# Designing an antibody Fv against a predicted CoA-binding protein

A glutamate on a surface loop of the target offers its negative charge to arginines of the antibody, within a site made of loops, helices and strands. The target is a predicted CoA-binding protein from Clostridiaceae, possibly a single domain of it.

Target sequence: MEAKDFLKYKNWVVAGDVLNEMKYAGRIYQKLNRRGYHVAGLHPKEENPSVFKSFQDLEGEDVKYEVLNLVINPTRGLEIVQDAEAYGIKMVLAQPGARSYEIQDFCVKHGMEYVEGCTLVELSY

Starting design: VH: QVQLVQSGAEVKKPGASVKVSCKASGYTFTDYNMNWVRQAPGQGLEWMGEIRPKDGKTYYDEKFQGRVTMTRDTSISTAYMELSRLRSDDTAVYYCARFVTGIEYGEAYWGQGTTVTVSS VL: DIQMTQSPSFLSASVGDRVTITCRASQSVLNRLAWYQQKPEKAPKRLIYSNIPDGSGVPSRFSGSGSGTEFTLTISSLQPEDFATYYCQQRGRRTYTFGQGTKLEIK

The two are predicted to dock like this:
Amino acid sequence: MEAKDFLKYKNWVVAGDVLNEMKYAGRIYQKLNRRGYHVAGLHPKEENPSVFKSFQDLEGEDVKYEVLNLVINPTRGLEIVQDAEAYGIKMVLAQPGARSYEIQDFCVKHGMEYVEGCTLVELSY
Amino acid sequence: QVQLVQSGAEVKKPGASVKVSCKASGYTFTDYNMNWVRQAPGQGLEWMGEIRPKDGKTYYDEKFQGRVTMTRDTSISTAYMELSRLRSDDTAVYYCARFVTGIEYGEAYWGQGTTVTVSS
Amino acid sequence: DIQMTQSPSFLSASVGDRVTITCRASQSVLNRLAWYQQKPEKAPKRLIYSNIPDGSGVPSRFSGSGSGTEFTLTISSLQPEDFATYYCQQRGRRTYTFGQGTKLEIK
């Protein structure tokens, strides 16, 4: 699968600093929302209650999330992907700066689709 | 068709408890959280809490913590809200509601409301 | 935790008017905000979530805009059936919060 194929799925988690509209995570979050996607923000250190800290917090939602968009450093990204696997995420899209062989190897080992791409570029057309 | 049907009106004295039921139909009861919202006469909507029917996990608004208990019986697709140590300012219409967060999953659904009157 | 404040609390308007109702959050709610309409002695009805109208049953004159801490519900041409009380609602990780409401009355 390619990054554009993930856009067929409507339920996304953006892992990163989603409250900062000057950063990629914030820009991705807002553009996905404007395009009619159901999007949740996730960051383990965020205290604002509108951002989830973990996939366990997402289990209270009545939406089953399908795509994880990693927009966070790979060390934190690996921990998030491990939690995403336990939750049932099957698709991981890694932005520049969020990529690592460890994340890719984990996804392959656990039957998850791992794709490197840019969500803002794919949402352009 | 999704329906939420609540138990009938109640008249209670201060210090008593009330238990309101909400029977769900038209969907898989365990797939969605059930919420409780009340509205005092002439006042706004006030969220009380939610229950996850799958495992019975609850989360209550801070002002009701210690007085509210939310339960469910999955065999009859029914949620319950019990409010104890009633005061006159607990007089309100109590609604159950299934909130949804996805735009493609349809509308939010509300029960018809249950009037609880607390008077001496 | 997150407080929602609506303005105005009361609005008097005529059929055909364009009206706006605002909702301000004490912290960013991203786009996790809904608008509800409630008529007397009826359960509330959700009109809009995340600035997108709910289903085909919501008239096109209703629209939502905003993100973060400030949101607006707009009714482009008021109809007789639109006189009601309007609420914003947000959901955090584990709680919902309603605004105090805006009562829209006929002038």

All structures and binding effects here are computed predictions, not laboratory measurements. Numbering is sequential along each chain. Binder residues are marked VH or VL, and unmarked residues, such as that glutamate, Glu61, belong to the target. Each round makes one replacement in the best design so far and is judged against it.

Round 1. VL Arg32, in CDR-L1, lies against Phe52 and forms a salt bridge with Glu61. What does VL Arg32Tyr do? Result: Predicted binding is greatly reduced, and arginine stays. The complex cannot be modelled with confidence, so the new contacts are unknown. Losing the charge probably hurts, and a rigid ring may fit poorly.

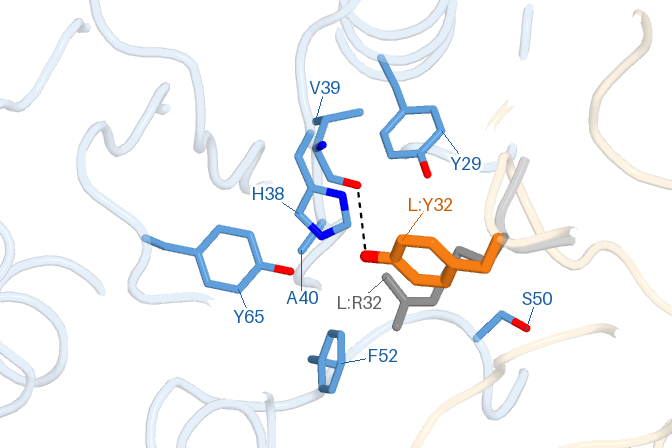
VL Arg32Tyr is shown near Tyr29, Phe52 and Tyr65, with the old side chain gray, the new one orange and target residues blue. Each close-up shows one of several predicted models, with close polar atoms joined by dashes; a bond that most other predictions lack is treated as absent in the text.

Round 2. VL Asn31, in CDR-L1, rests against Asn33 on a target helix. How does the larger, less polar VL Asn31Phe fare? Result: Predicted binding is improved, and the replacement is carried forward. The ring still meets Asn33 and also reaches Tyr29 and Gln30, so it probably helps by burying more of the helix surface.

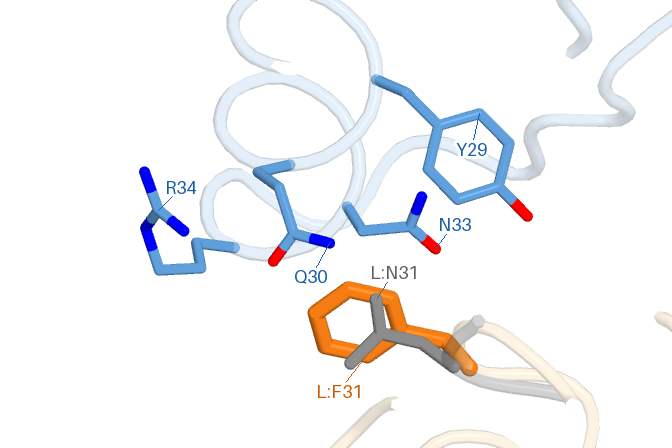
VL Asn31Phe is shown with Tyr29, Gln30, Asn33 and Arg34.

Round 3. VH Val100, in CDR-H3, only grazes Asp62 at this stage. What comes of adding a carbon with VH Val100Ile? Result: Predicted binding is essentially unchanged, so valine remains. Isoleucine sits more closely against Asp62, but extra hydrocarbon beside a charged residue seems to earn little.

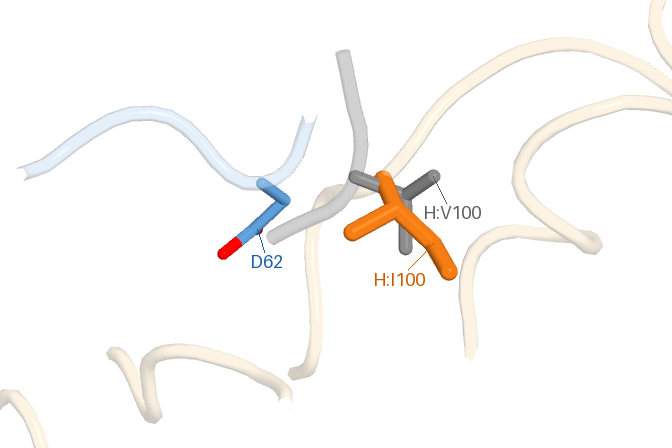
VH Val100Ile is shown beside Asp62.

Round 4. VH Arg52, in CDR-H2, makes glancing contact with Gln56, Glu59 and Gly60. What follows from VH Arg52Lys, which keeps the charge? Result: The replacement is predicted to stabilize the complex and is kept. Lysine hydrogen-bonds to the Glu59 backbone, which its compact amino group may approach more easily. Nearby, Asp62 gains a hydrogen bond from the VH Asn33 backbone and loses one from VH Thr101.

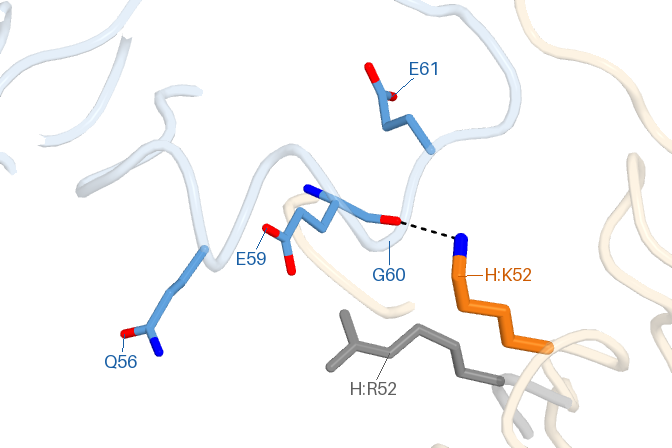
VH Arg52Lys is shown with Gln56, Glu59, Gly60 and Glu61.

Round 5. With VH Lys52 now bonded to the Glu59 backbone, how does the aromatic VH Lys52Tyr compare? Result: Predicted binding is much weaker, and lysine stays. Tyrosine finds no lasting partner, and the salt bridge from VL Arg94 to Asp57 disappears. This acidic stretch appears to prefer a flexible, positive donor.

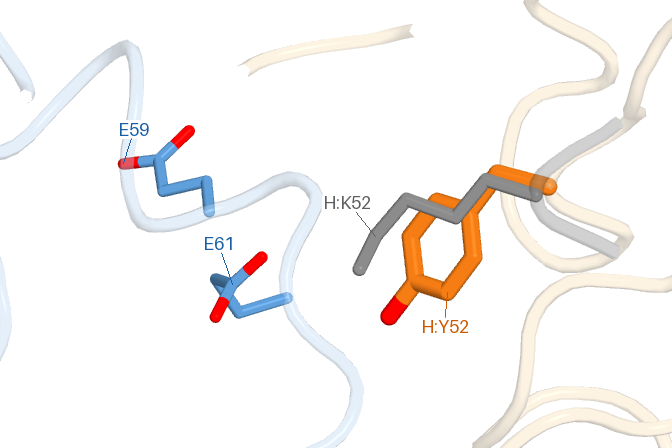
VH Lys52Tyr is shown with Glu59 and Glu61.

Round 6. VL Phe31 now covers Tyr29, Gln30, Asn33 and Arg34. What happens when VL Phe31Asp puts an acid there? Result: Predicted binding is sharply reduced, so phenylalanine is retained. Aspartate touches and hydrogen-bonds to Asn33 alone. That bond probably cannot repay the lost packing and the cost of drawing a charge out of water.

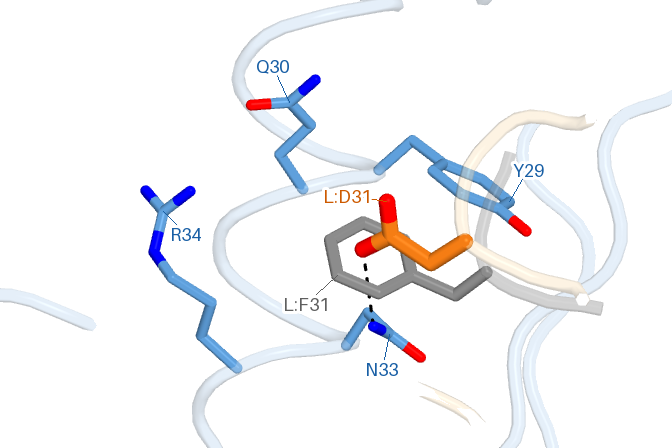
VL Phe31Asp is shown with Tyr29, Gln30, Asn33 and Arg34.

Round 7. VH Tyr105, in CDR-H3, leans on Val63. What is the effect of VH Tyr105Glu? Result: It is predicted to destabilize the complex and is set aside. Glutamate holds no steady contact with the target, presumably because a carboxylate is a poor substitute for a ring against nonpolar valine.

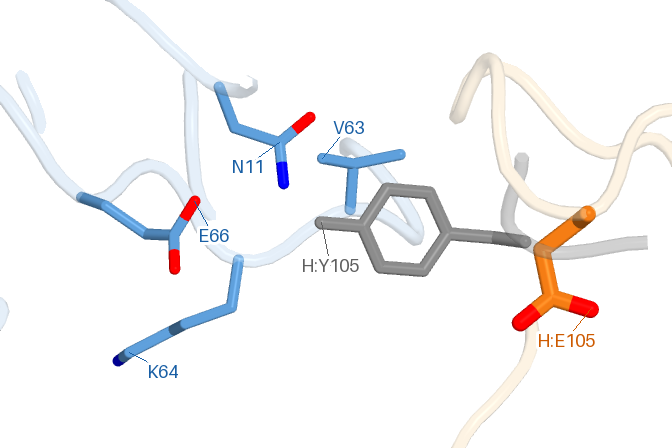
VH Tyr105Glu is shown with Asn11, Val63, Lys64 and Glu66.

Round 8. VL Arg32 still engages Phe52 and Glu61. How does a small polar residue do there, in VL Arg32Asn? Result: Predicted binding is weaker, and arginine again stays. Asparagine merely brushes Tyr29 and Ser50. Taken with the tyrosine result, this suggests that the position needs reach and positive charge.

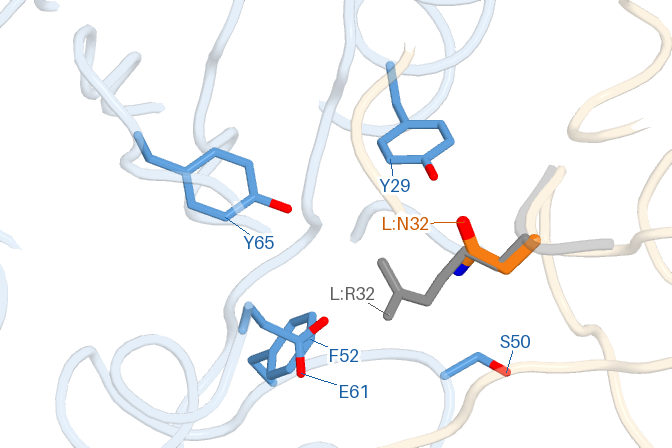
VL Arg32Asn is shown with Tyr29, Ser50, Phe52, Glu61 and Tyr65.

Round 9. VL Val29, in CDR-L1, has only faint contact with Ser50. What should we expect of the similarly shaped VL Val29Thr? Result: Predicted binding is reduced, so valine is kept. Threonine meets Ser50 just as faintly, while VL Leu30 gains contacts with Tyr29 and Ser50, and VL Arg93 stops packing against Val51. These mixed shifts do not clearly explain the loss.

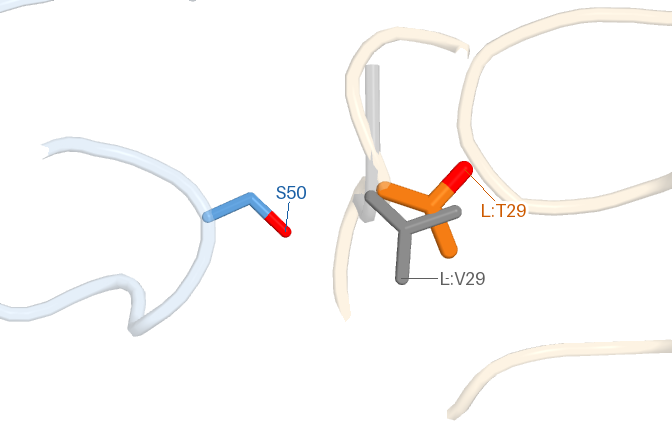
VL Val29Thr is shown beside Ser50.

Round 10. VL Phe31 lies across Tyr29, Gln30, Asn33 and Arg34. What if VL Phe31Gly removes the side chain? Result: Predicted binding is weaker, and the ring stays. Glycine scarcely reaches Tyr29 and Asn33, and new contacts elsewhere, such as VL Leu30 with Val18, do not make up the difference. The penalty is smaller than with aspartate, suggesting that an acid costs more than lost packing alone.

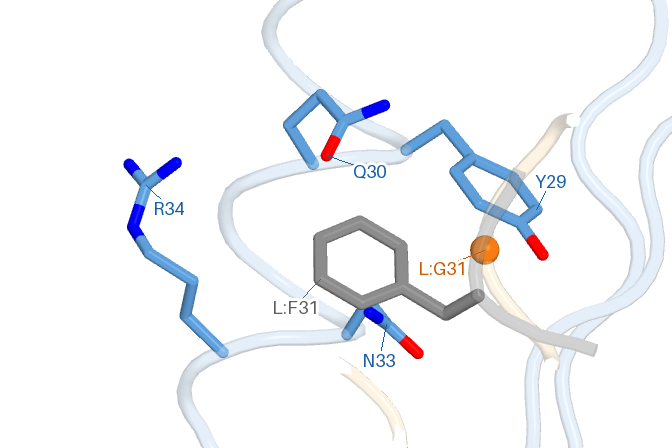
VL Phe31Gly is shown with Tyr29, Gln30, Asn33 and Arg34.

Round 11. VH Asn33, in CDR-H1, hydrogen-bonds to the Gly60 backbone, touches Asp62 and bonds to it through its own backbone. How does VH Asn33Tyr fare? Result: It is predicted to destabilize the complex and is dropped. Tyrosine keeps the Asp62 contacts but only rests against Gly60, and VH Lys52 loses its bond to Glu59. The ring may crowd a spot that favors precise hydrogen bonding.

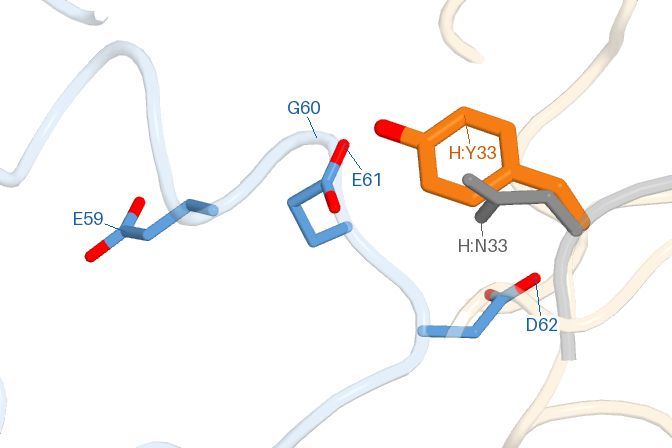
VH Asn33Tyr is shown with Glu59, Gly60, Glu61 and Asp62.

Round 12. VL Gln90, in CDR-L3, skims Ser50. What does trimming it with VL Gln90Gly do? Result: Predicted binding is about unchanged, and glutamine remains. Glycine has no stable target contact, while VL Ser67 gains a hydrogen bond to Gln30. The glutamine probably contributes little directly to the interface.

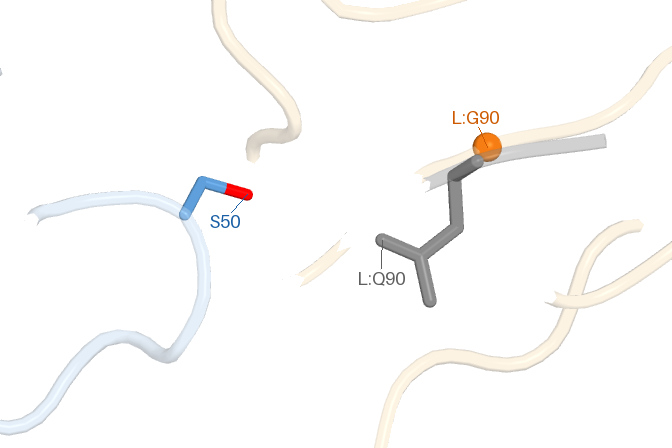
VL Gln90Gly is shown beside Ser50.

Round 13. VL Arg91, in CDR-L3, forms a salt bridge with Glu61. How does VL Arg91Lys compare? Result: Predicted binding is effectively unchanged, so arginine is retained. Lysine makes the same bridge, which suggests that charge matters more here than the shape of the group carrying it.

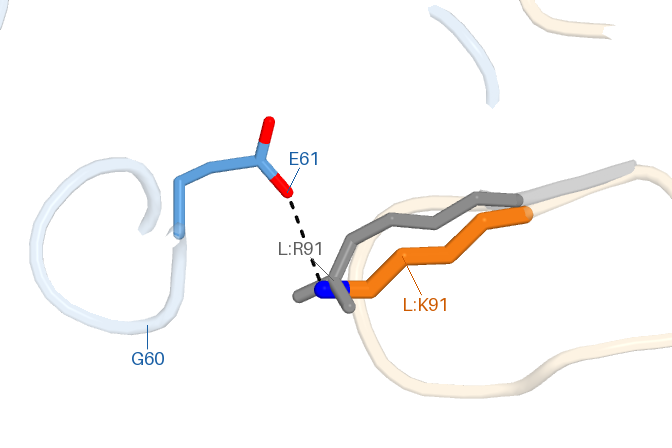
VL Arg91Lys is shown with Gly60 and Glu61.

Round 14. VL Leu30, in CDR-L1, nestles against Leu19 and Tyr29. What does a larger hydrophobic residue bring, in VL Leu30Phe? Result: Predicted binding is far weaker, and leucine stays. No reliable arrangement of the complex emerges, so contacts cannot supply the reason. The space may be too tight for a ring.

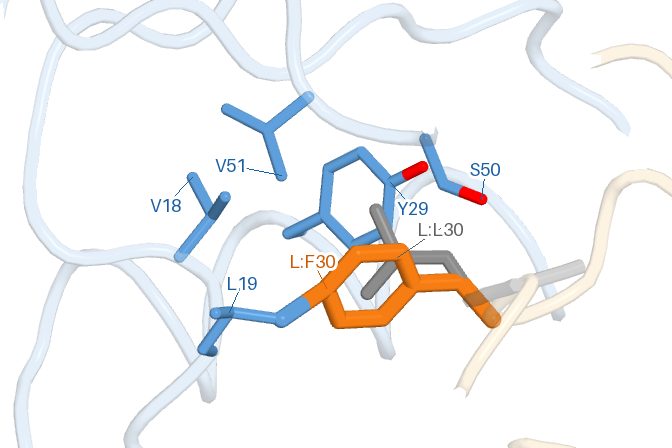
VL Leu30Phe is shown with Val18, Leu19, Tyr29, Ser50 and Val51.

Round 15. VH Val100 still lightly touches Asp62. What happens when VH Val100Arg introduces a long, positive side chain? Result: Predicted binding is reduced, and valine is kept. Arginine lies against Asp62 without forming a salt bridge, and VH Tyr105 loses its contact with Val63. Since isoleucine is tolerated, the greater length or the charge may disturb CDR-H3.

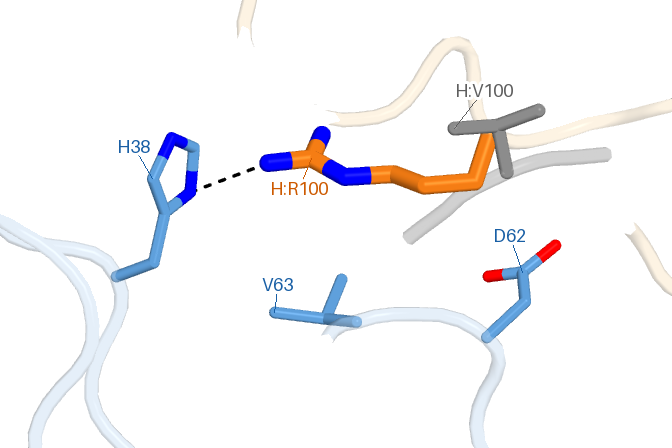
VH Val100Arg is shown with His38, Asp62 and Val63.

Round 16. VL Ile52, in CDR-L2, touches Gly36 in the starting design but has no consistent partner in the best design so far. What does VL Ile52Arg do? Result: Predicted binding is stronger, and the replacement is kept. Arginine lies against Gly36 and hydrogen-bonds to the backbones of Asn33 and Tyr37. It likely reaches carbonyl oxygens near the helix end, to which isoleucine can donate nothing.

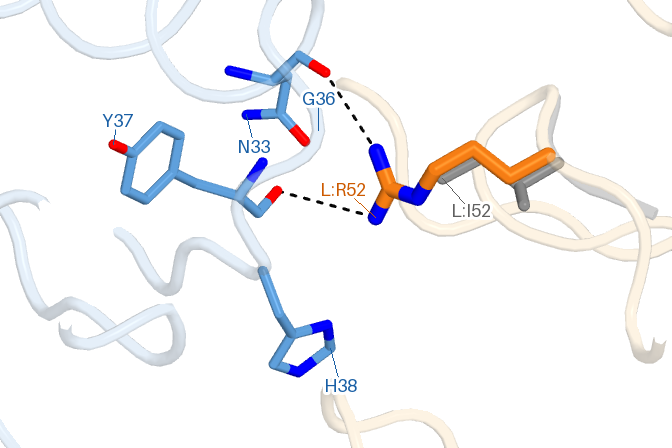
VL Ile52Arg is shown with Asn33, Gly36, Tyr37 and His38.

The best design of the series carries VH Arg52Lys, VL Asn31Phe and VL Ile52Arg. Its predicted binding is much stronger than that of the starting design, and its interface is modelled with confidence.

Final design: VH: QVQLVQSGAEVKKPGASVKVSCKASGYTFTDYNMNWVRQAPGQGLEWMGEIKPKDGKTYYDEKFQGRVTMTRDTSISTAYMELSRLRSDDTAVYYCARFVTGIEYGEAYWGQGTTVTVSS VL: DIQMTQSPSFLSASVGDRVTITCRASQSVLFRLAWYQQKPEKAPKRLIYSNRPDGSGVPSRFSGSGSGTEFTLTISSLQPEDFATYYCQQRGRRTYTFGQGTKLEIK

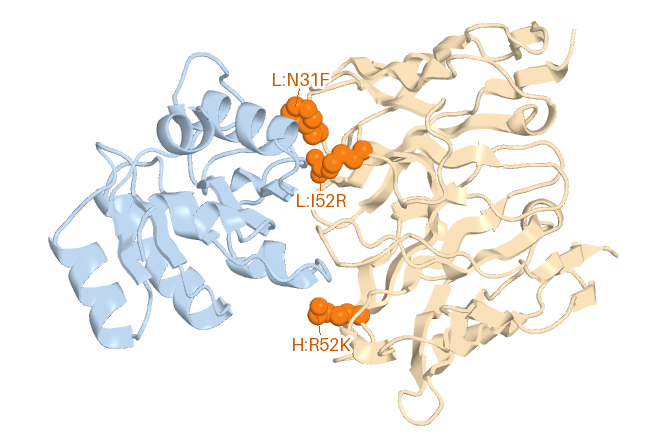
The whole final complex is shown with the target pale blue, the binder pale orange and the side chains that differ from the start as orange spheres.

What, then, does this target want from a binder? Along the acidic stretch from Asp57 to Asp62, the predictions favor well-placed positive and polar groups. Glu61 pairs with VL Arg32 and with either arginine or lysine at VL position 91, while VH Lys52 and the small VH Asn33 bond to the nearby backbone. At the helix from Tyr29 to Arg34, they favor an aromatic ring at VL position 31, leucine at VL position 30 and a long hydrogen-bond donor at VL position 52.

In CDR-H3, the predictions favor VH Tyr105 against Val63 and valine or isoleucine at VH position 100. VL Ser28 and VL Arg93 hold the loop around Pro49, and VL Arg94 bridges to Asp57, though no round tests these residues.

The predictions argue against rings at VL positions 30 and 32 or VH positions 33 and 52, and against acids at VL position 31 or VH position 105. They also disfavor shrinking VL Phe31 or VL Arg32, and placing threonine at VL position 29. Nor is a nearby acid reason enough to add a positive charge, as VH Val100Arg shows: the favored charges all reach a specific partner.